Mutating a minibinder against a Prolixibacteraceae sugar-binding domain-containing protein

Target sequence: MLKRTKIWSFALLLFTAIFMNCNVHDNKIISKQLFDLNWKFISEDSTSTSTSAFEIDYDDSNWQNIDLPHKWNNDLESVDSVWYRKHFIVPENWINKHIVLYFEGISEQNEIRINGNPVENSLKANNSFQAPINSYLNGTGANVIAVRIEKSNQQNDLIYAESGIFKHAWLVISNRSNSK

Starting binder sequence: SYDDEYIIVINLYEEALKLLRERGDGDGVEFLEALFEAAEEAADKGDYPRLQNALNDLKKQALYIIRQSA

Folding the sequences together gives this model.
């Protein structure tokens, strides 16, 4: 293997912090980082398995590779639930940032865990999901998010508008020290 | 070959970083750099499955960023 030479020119001219209070007035910009890419997906029939797919070490290598937005075929009568899993990392520099998971559109009958820990929706919106995730992250290591979505029953009749994680996903980042 | 794919992904990565810096998206720069570092670590350890996943993540993310500018 050839060794590539990398040249990082992060030569920083510093010493402007003294002249003006430019560093003090900042309401840091909230940014959204795309979280749609490189998910694993599988559907389950009525013989639904245990919750082992929530575990970090669950072997999802044979699952279908997909990107969000994603919909599954709700015409399949034998399918009771579906699973999404994503392996992801978070920069070390984000330890002091407020990190929010945001699904613009997800079926209501969802359960979400990050690194095996249940994540509660902080919104009361029906078809979206938002939660701070800092406390669930694996420090500097690899992380796994797992989502189980159960098929809606027929009590709501024939109104199946959206099934799956059917809109974009984001990591929403802000600078908030002492945030939970 | 691996070398050709790696070079392509690195060029996309460098282009995406430039765009993120021009936009002032510091969190985006950090996120993309973390994907690059994961790929470099996997390569250094000879962890081929992890390297392929990391390069795919990096490639897809870089392409998304570049396409936002088009």
């Amino acid at each position: 293997m050839l060794k590539r030479t990398k040249i990082w020119s992060f030569a920083l001219l510093l010493f402007t912090a003294i002249f003006m209070n430019c560093n003090v007035h900042d309401n840091k910009i909230i940014s959204k980082q795309l979280f749609d890419l490189n998910w694993k997906f599988i559907s389950e029939d009525s013989t639904s398995t245990s919750t082992s797919a929530f575990e970090i070490d669950y072997d999802d290598s044979n699952w279908q590779n997909i990107d969000l937005p994603h919909k599954w075929n709700n015409d399949l009568e034998s399918v009771d639930s579906v699973w999404y899993r994503k392996h992801f990392i978070v920069p070390e520099n984000w330890i002091n940032k407020h990190i929010v998971l945001y699904f613009e559109g997800i079926s209501e009958q969802n359960e979400i865990r990050i690194n095996g820990n249940p994540v509660e929706n902080s919104l009361k919106a029906n078809n979206s999901f938002q939660a701070p995730i800092n406390s669930y992250l694996n420090g500097t290591g690899a992380n796994v998010i797992a989502v189980r979505i159960e098929k809606s029953n027929q009590q709501n009749d024939l109104i199946y508008a959206e099934s799956g994680i059917f809109k974009h996903a984001w990591l929403v980042i802000s600078n908030r020290s002492n945030s939970k | 070959s691996y070398d050709d794919e790696y070079i392509i992904v690195i060029n996309l990565y460098e282009e995406a970083l430039k765009l993120l810096r021009e936009r002032g998206d510091g969190d985006g720069v950090e996120f993309l750099e973390a994907l690059f570092e994961a790929a470099e670590e996997a390569a250094d350890k000879g962890d081929y499955p992890r390297l392929q996943n990391a390069l795919n993540d990096l490639k897809k993310q870089a392409l998304y960023i570049i396409r936002q500018s088009a």

The 70-residue binder met the target with two helices. Helix 2 lay against target Ser31, Gln33, Ile89, Pro91, Asn93, Trp94, Lys97 and Ile173, while helix 3 faced target Leu34, Leu37, Asn38 and Asp67. Every structure and binding effect below is a model's prediction, presumably a reasonable guess but never a measurement. Each step was compared with the working design, the best one up to that point.

Step 1. G28S, F31Y and Q61N together were expected to help greatly, and became the working design. Binder Tyr31 kept phenylalanine's packing against target Gln33, Pro91 and Trp94, Ser28 only grazed target Gln33, and Asn61 settled against target Leu37. As the pose shifted, binder Asn53 gained hydrogen bonds to target Asn38, while Asp25 and Asp57 lost theirs to target Gln33 and Asn38, respectively. No single mutation could be credited.

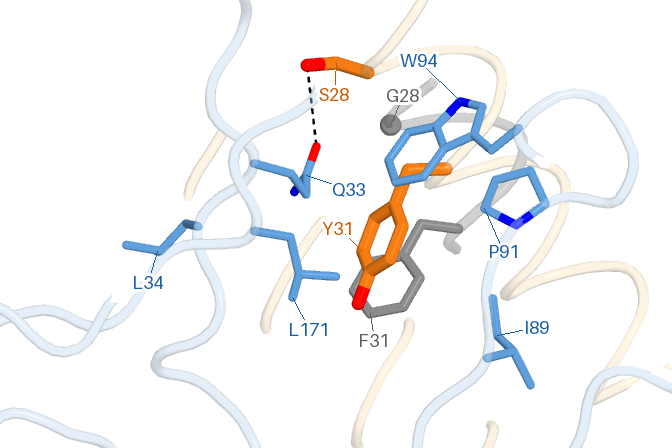
F31Y and G28S near target Gln33, Pro91 and Trp94, with old side chains gray, new ones orange and target residues blue. Here and below, any dashes link polar atoms that lie close in one sampled model; some don't hold up in repeat predictions, and the text doesn't count them.

Step 2. Y31I, Y48F and D57T were computed to be strongly unfavorable. The model could not place this variant reliably. Binder Tyr48 had made no steady contact, but Tyr31 had covered target Pro91 and Trp94, and Asp57 had formed a salt bridge with target Lys86. Losing the ring or the charge may have been responsible.

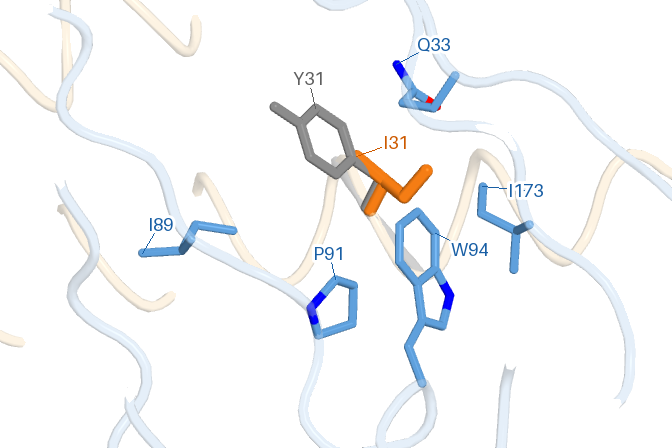
Y31I, laid onto the earlier pose, near target Gln33, Pro91 and Trp94.

Step 3. I7F, Y31V and D44Y were expected to hurt badly. Binder Val31 still reached target Gln33 and Trp94 but missed Pro91, suggesting that it was too short to replace a ring. Binder Tyr44 also gave up aspartate's salt bridge with target Lys6, and position 7 stayed off the interface, so the cause remained uncertain.

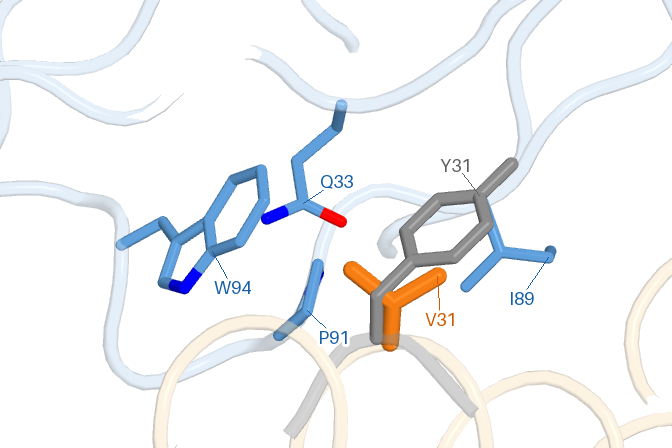
Y31V beside target Gln33, Ile89, Pro91 and Trp94.

Step 4. The pair D3I and K60Y was computed to be highly unfavorable, leaving no dependable pose. Binder Asp3 had made no steady contact, whereas Lys60 had rested against target Leu37 and Asn38 and paired with Asp67. A rigid ring may have fitted poorly where a flexible chain had lain, though D3I could have contributed.

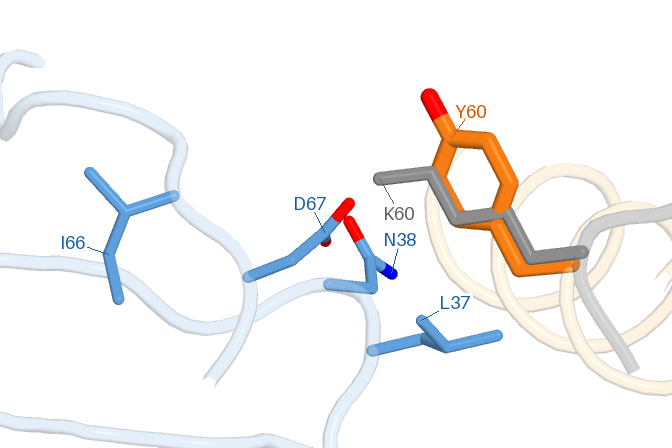
K60Y beside target Leu37, Asn38 and Asp67.

Step 5. On its own, E30G was expected to hurt severely. Binder Glu30 had packed against target Pro91 and Asn93 and hydrogen-bonded to Asn93 and Trp94. Glycine lost those bonds and nearly all the packing, and the pose moved. This probably removed a polar anchor, and glycine may also have loosened helix 2.

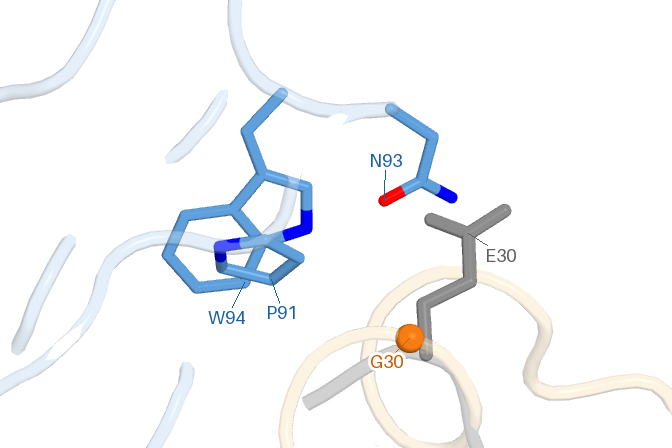
E30G near target Pro91, Asn93 and Trp94.

Step 6. K60L was computed to be roughly neutral and was not kept. In a shifted pose, binder Leu60 retained the packing against target Leu37 and Asn38 but lost the salt bridge with Asp67. Lysine's hydrocarbon stem therefore seemed to matter more than its charge.

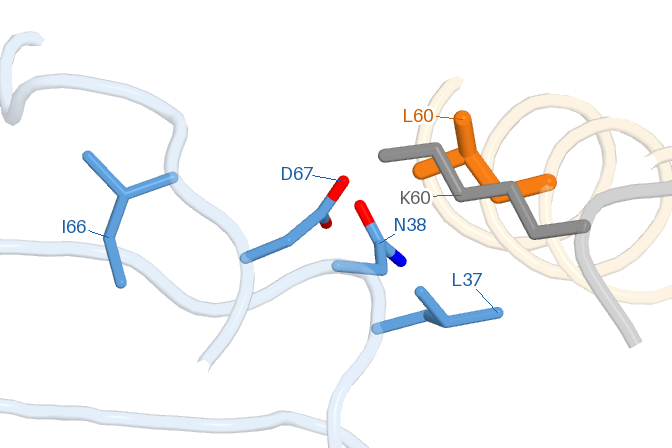
K60L beside target Leu37, Asn38 and Asp67.

Step 7. Combined, E14F and L51E were expected to hurt. Neither binder position had made steady contact before, and afterward Phe14 only brushed target Leu13. The shifted pose added a salt bridge from binder Glu30 to target Lys97 and packing of Ala38 on target Ile89, so the contacts did not explain the loss.

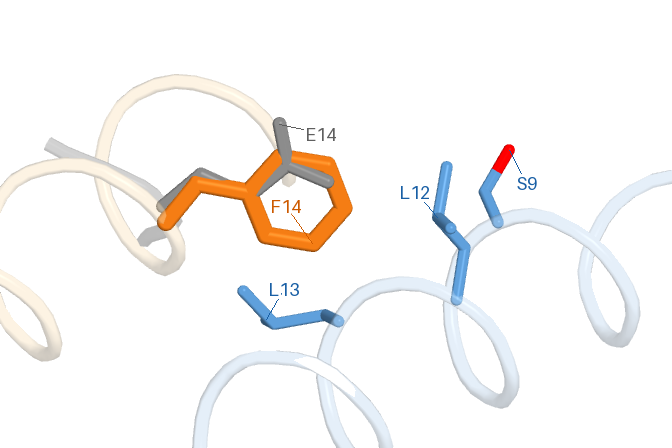
E14F near target Ser9, Leu12 and Leu13.

Step 8. N53T alone was computed to be very unfavorable. Binder Asn53 had hydrogen-bonded to target Asn38 through both backbone and side chain, while threonine made no steady contact. Binder Asp57 and Lys60 picked up bonds to Asn38 in the altered pose, but the salt bridge from Asp57 to target Lys86 disappeared. A short, branched residue apparently could not hold this edge in place.

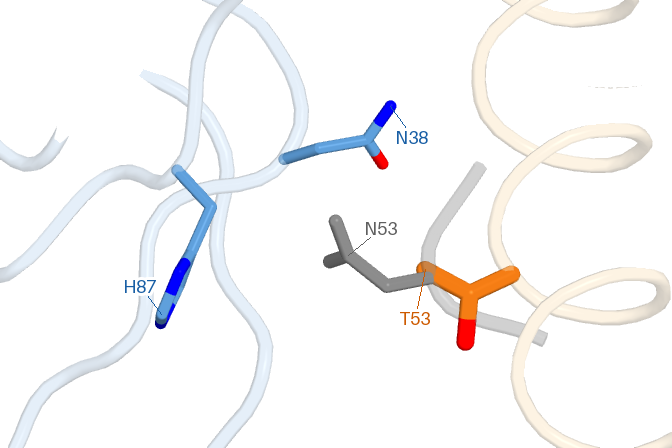
N53T near target Asn38 and His87.

Step 9. N53Y with N56L was expected to help, and both entered the working design. Binder Tyr53 kept the backbone hydrogen bond to target Asn38, bonded to the backbones of target Asn38 and His87, and packed against both and Lys40. Binder Leu56 gave up asparagine's hydrogen bond to Asn38 but stayed packed against it. Tyrosine's large ring and polar tip plausibly supplied the gain, although the two mutations were not tested separately.

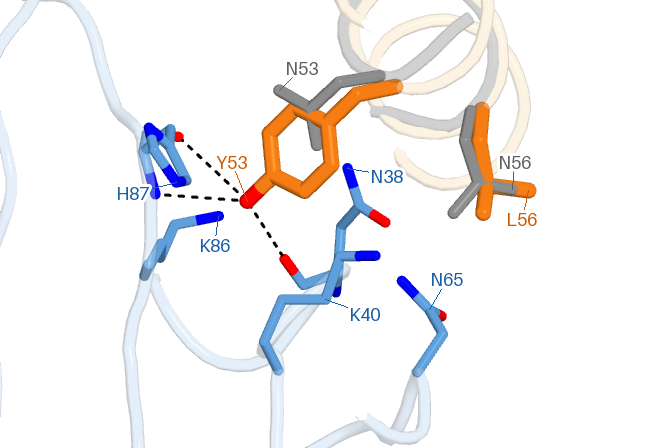
N53Y and N56L among target Asn38, Lys40, Lys86 and His87.

Step 10. S28Y was computed to be unfavorable. Binder Tyr28 packed against target Gln33, which serine had only skimmed, and binder Asp27 gained packing on target Trp94. The added contacts did not account for the result, though the pose shifted, perhaps to make room for the ring.

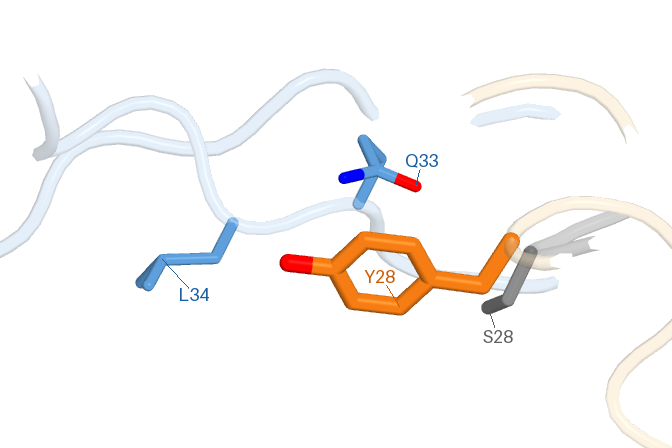
S28Y beside target Gln33 and Leu34.

Step 11. Little change was expected from A38S, and it was set aside. Alanine and serine at binder position 38 both sat at the fringe of target Ile89, and the added hydroxyl found no partner on the target.

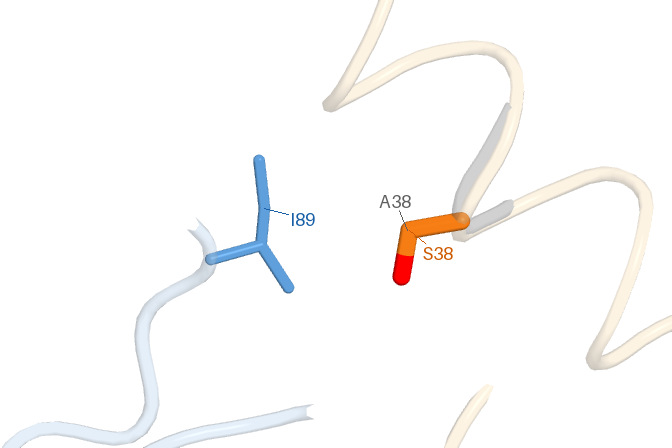
A38S near target Ile89, with the old binder laid onto the new pose.

Step 12. L56V and D57A were expected to hurt greatly, and no reliable pose emerged. Binder Leu56 and Asp57 had both packed against target Asn38, with Asp57 also paired to target Lys86. Shortening both probably thinned the packing, and alanine could not form the salt bridge.

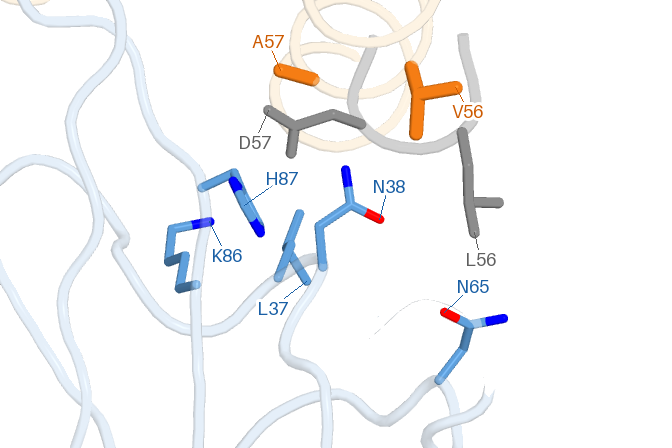
D57A and L56V near target Asn38, Lys86 and His87.

Step 13. A34M, L56Y and D57E were computed to be strongly unfavorable, with the binder's placement uncertain. Binder Ala34 had sat against target Ile89 and Pro91, and Leu56 and Asp57 against target Asn38. All three replacements were larger and may have crowded the interface. Keeping the negative charge at position 57 was not enough in this combination.

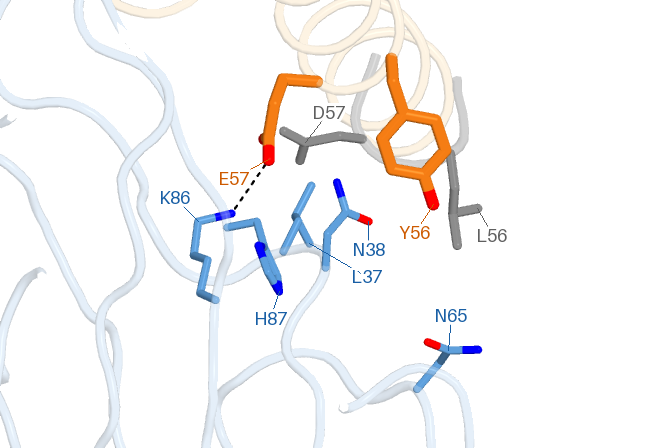
D57E and L56Y near target Asn38, Lys86 and His87.

Step 14. As a set, A34Q, L35I and A38S were expected to hurt. Binder Gln34 still packed against target Ile89 and Pro91, but Ile35 lost leucine's contact with Ile89, and the pose shifted. Since A38S alone had been about neutral, the cost more likely came from position 34 or 35.

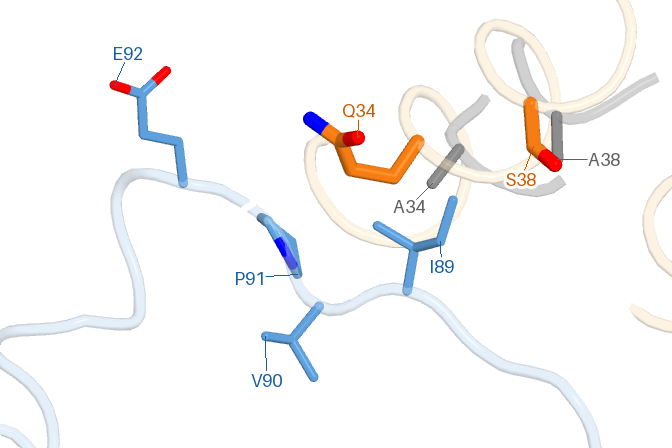
A34Q and A38S near target Ile89 and Pro91.

Step 15. S28H, A34P and Y64F were computed to be highly unfavorable, and the model settled on no trustworthy pose. Binder Ser28 had grazed target Gln33, Ala34 had touched target Ile89 and Pro91, and Tyr64 had leaned on target Leu34. Proline could have distorted helix 2, since it cannot donate a backbone hydrogen bond, but it was not tested alone.

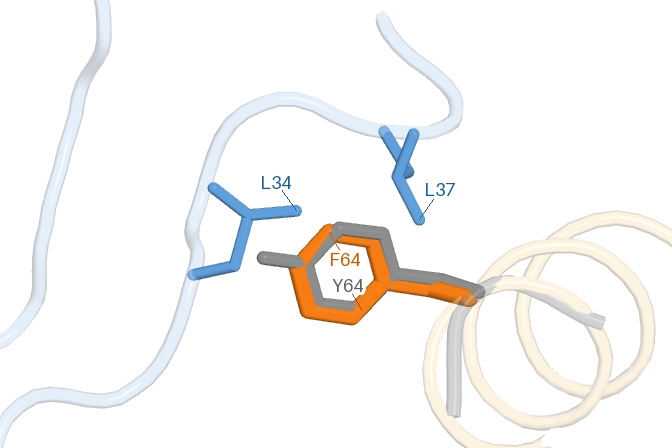
Y64F, laid onto the earlier pose, beside target Leu34 and Leu37.

Step 16. The single mutation A54F was expected to help and joined the working design. Binder Ala54 had made no steady contact, whereas phenylalanine packed against target His87 and Ile89. Binder Ala38 also closed onto Ile89. The ring likely filled open space over this largely nonpolar surface.

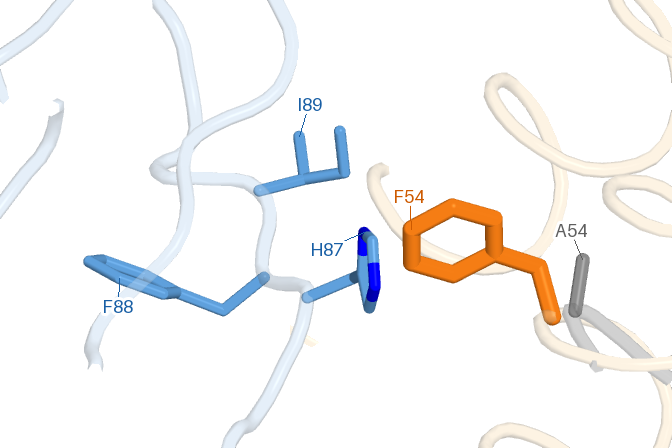
A54F beside target His87, Phe88 and Ile89.

Step 17. A34Y with R50Y was computed to be unfavorable. Binder Tyr34 added target Val90 to alanine's contacts, and Tyr50 hydrogen-bonded to target His87 and packed against it and Ala142, where arginine had made only glancing contacts. However, binder Glu30 lost its bond to target Trp94, Tyr31 left target Gln33, and Ala38 left target Ile89. The new bulk seemed to disrupt more useful contacts than it created.

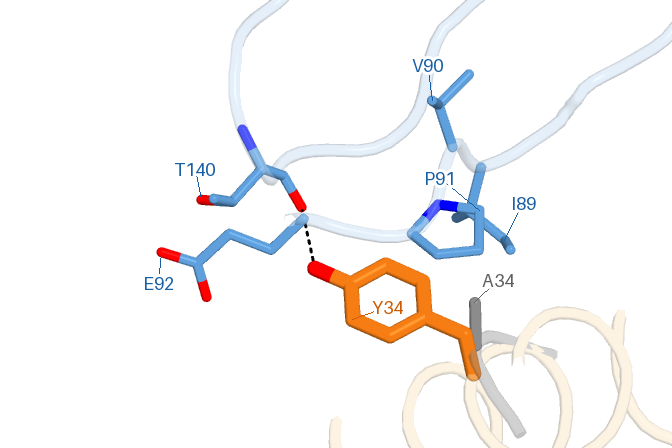
A34Y near target Ile89, Val90 and Pro91.

The best design came from step 16 and carried G28S, F31Y, N53Y, A54F, N56L and Q61N. It was computed to be far more favorable than the start, with a confidently modelled interface.

Final binder sequence: SYDDEYIIVINLYEEALKLLRERGDGDSVEYLEALFEAAEEAADKGDYPRLQYFLLDLKKNALYIIRQSA

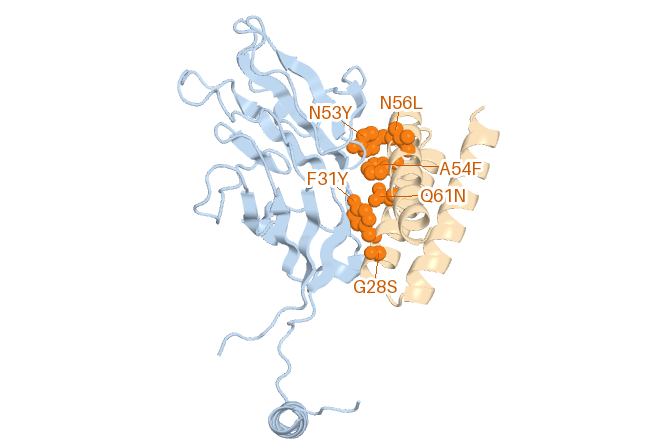
The final complex, with the target pale blue, the binder pale orange and side chains that differ from the start as orange spheres.

On binder helix 2, the predictions favored Glu30 hydrogen-bonding to target Asn93 and Trp94, next to an aromatic residue at 31 covering target Gln33, Pro91 and Trp94. Binder Asp27 added a bond to target Ser31 and a salt bridge with Lys97. Small residues seemed to suit binder positions 28 and 34, although 34 was only changed alongside other positions.

On helix 3, they favored Tyr53 spanning target Asn38, Lys40 and His87, and Phe54 over target His87 and Ile89. Binder Leu56 and Asp57 flanked target Asn38, with Asp57 paired to target Lys86. Binder position 60 accepted lysine or leucine against target Leu37 and Asn38, while Tyr64 covered target Leu34.

The clearest predicted choices to avoid were glycine at binder position 30, threonine at 53 and tyrosine at 28. Combinations that removed the ring at 31 or replaced Ala34 or Asp57 also fared poorly, with individual blame unresolved. Added bulk was favored where it extended the interface while leaving the existing anchors in place.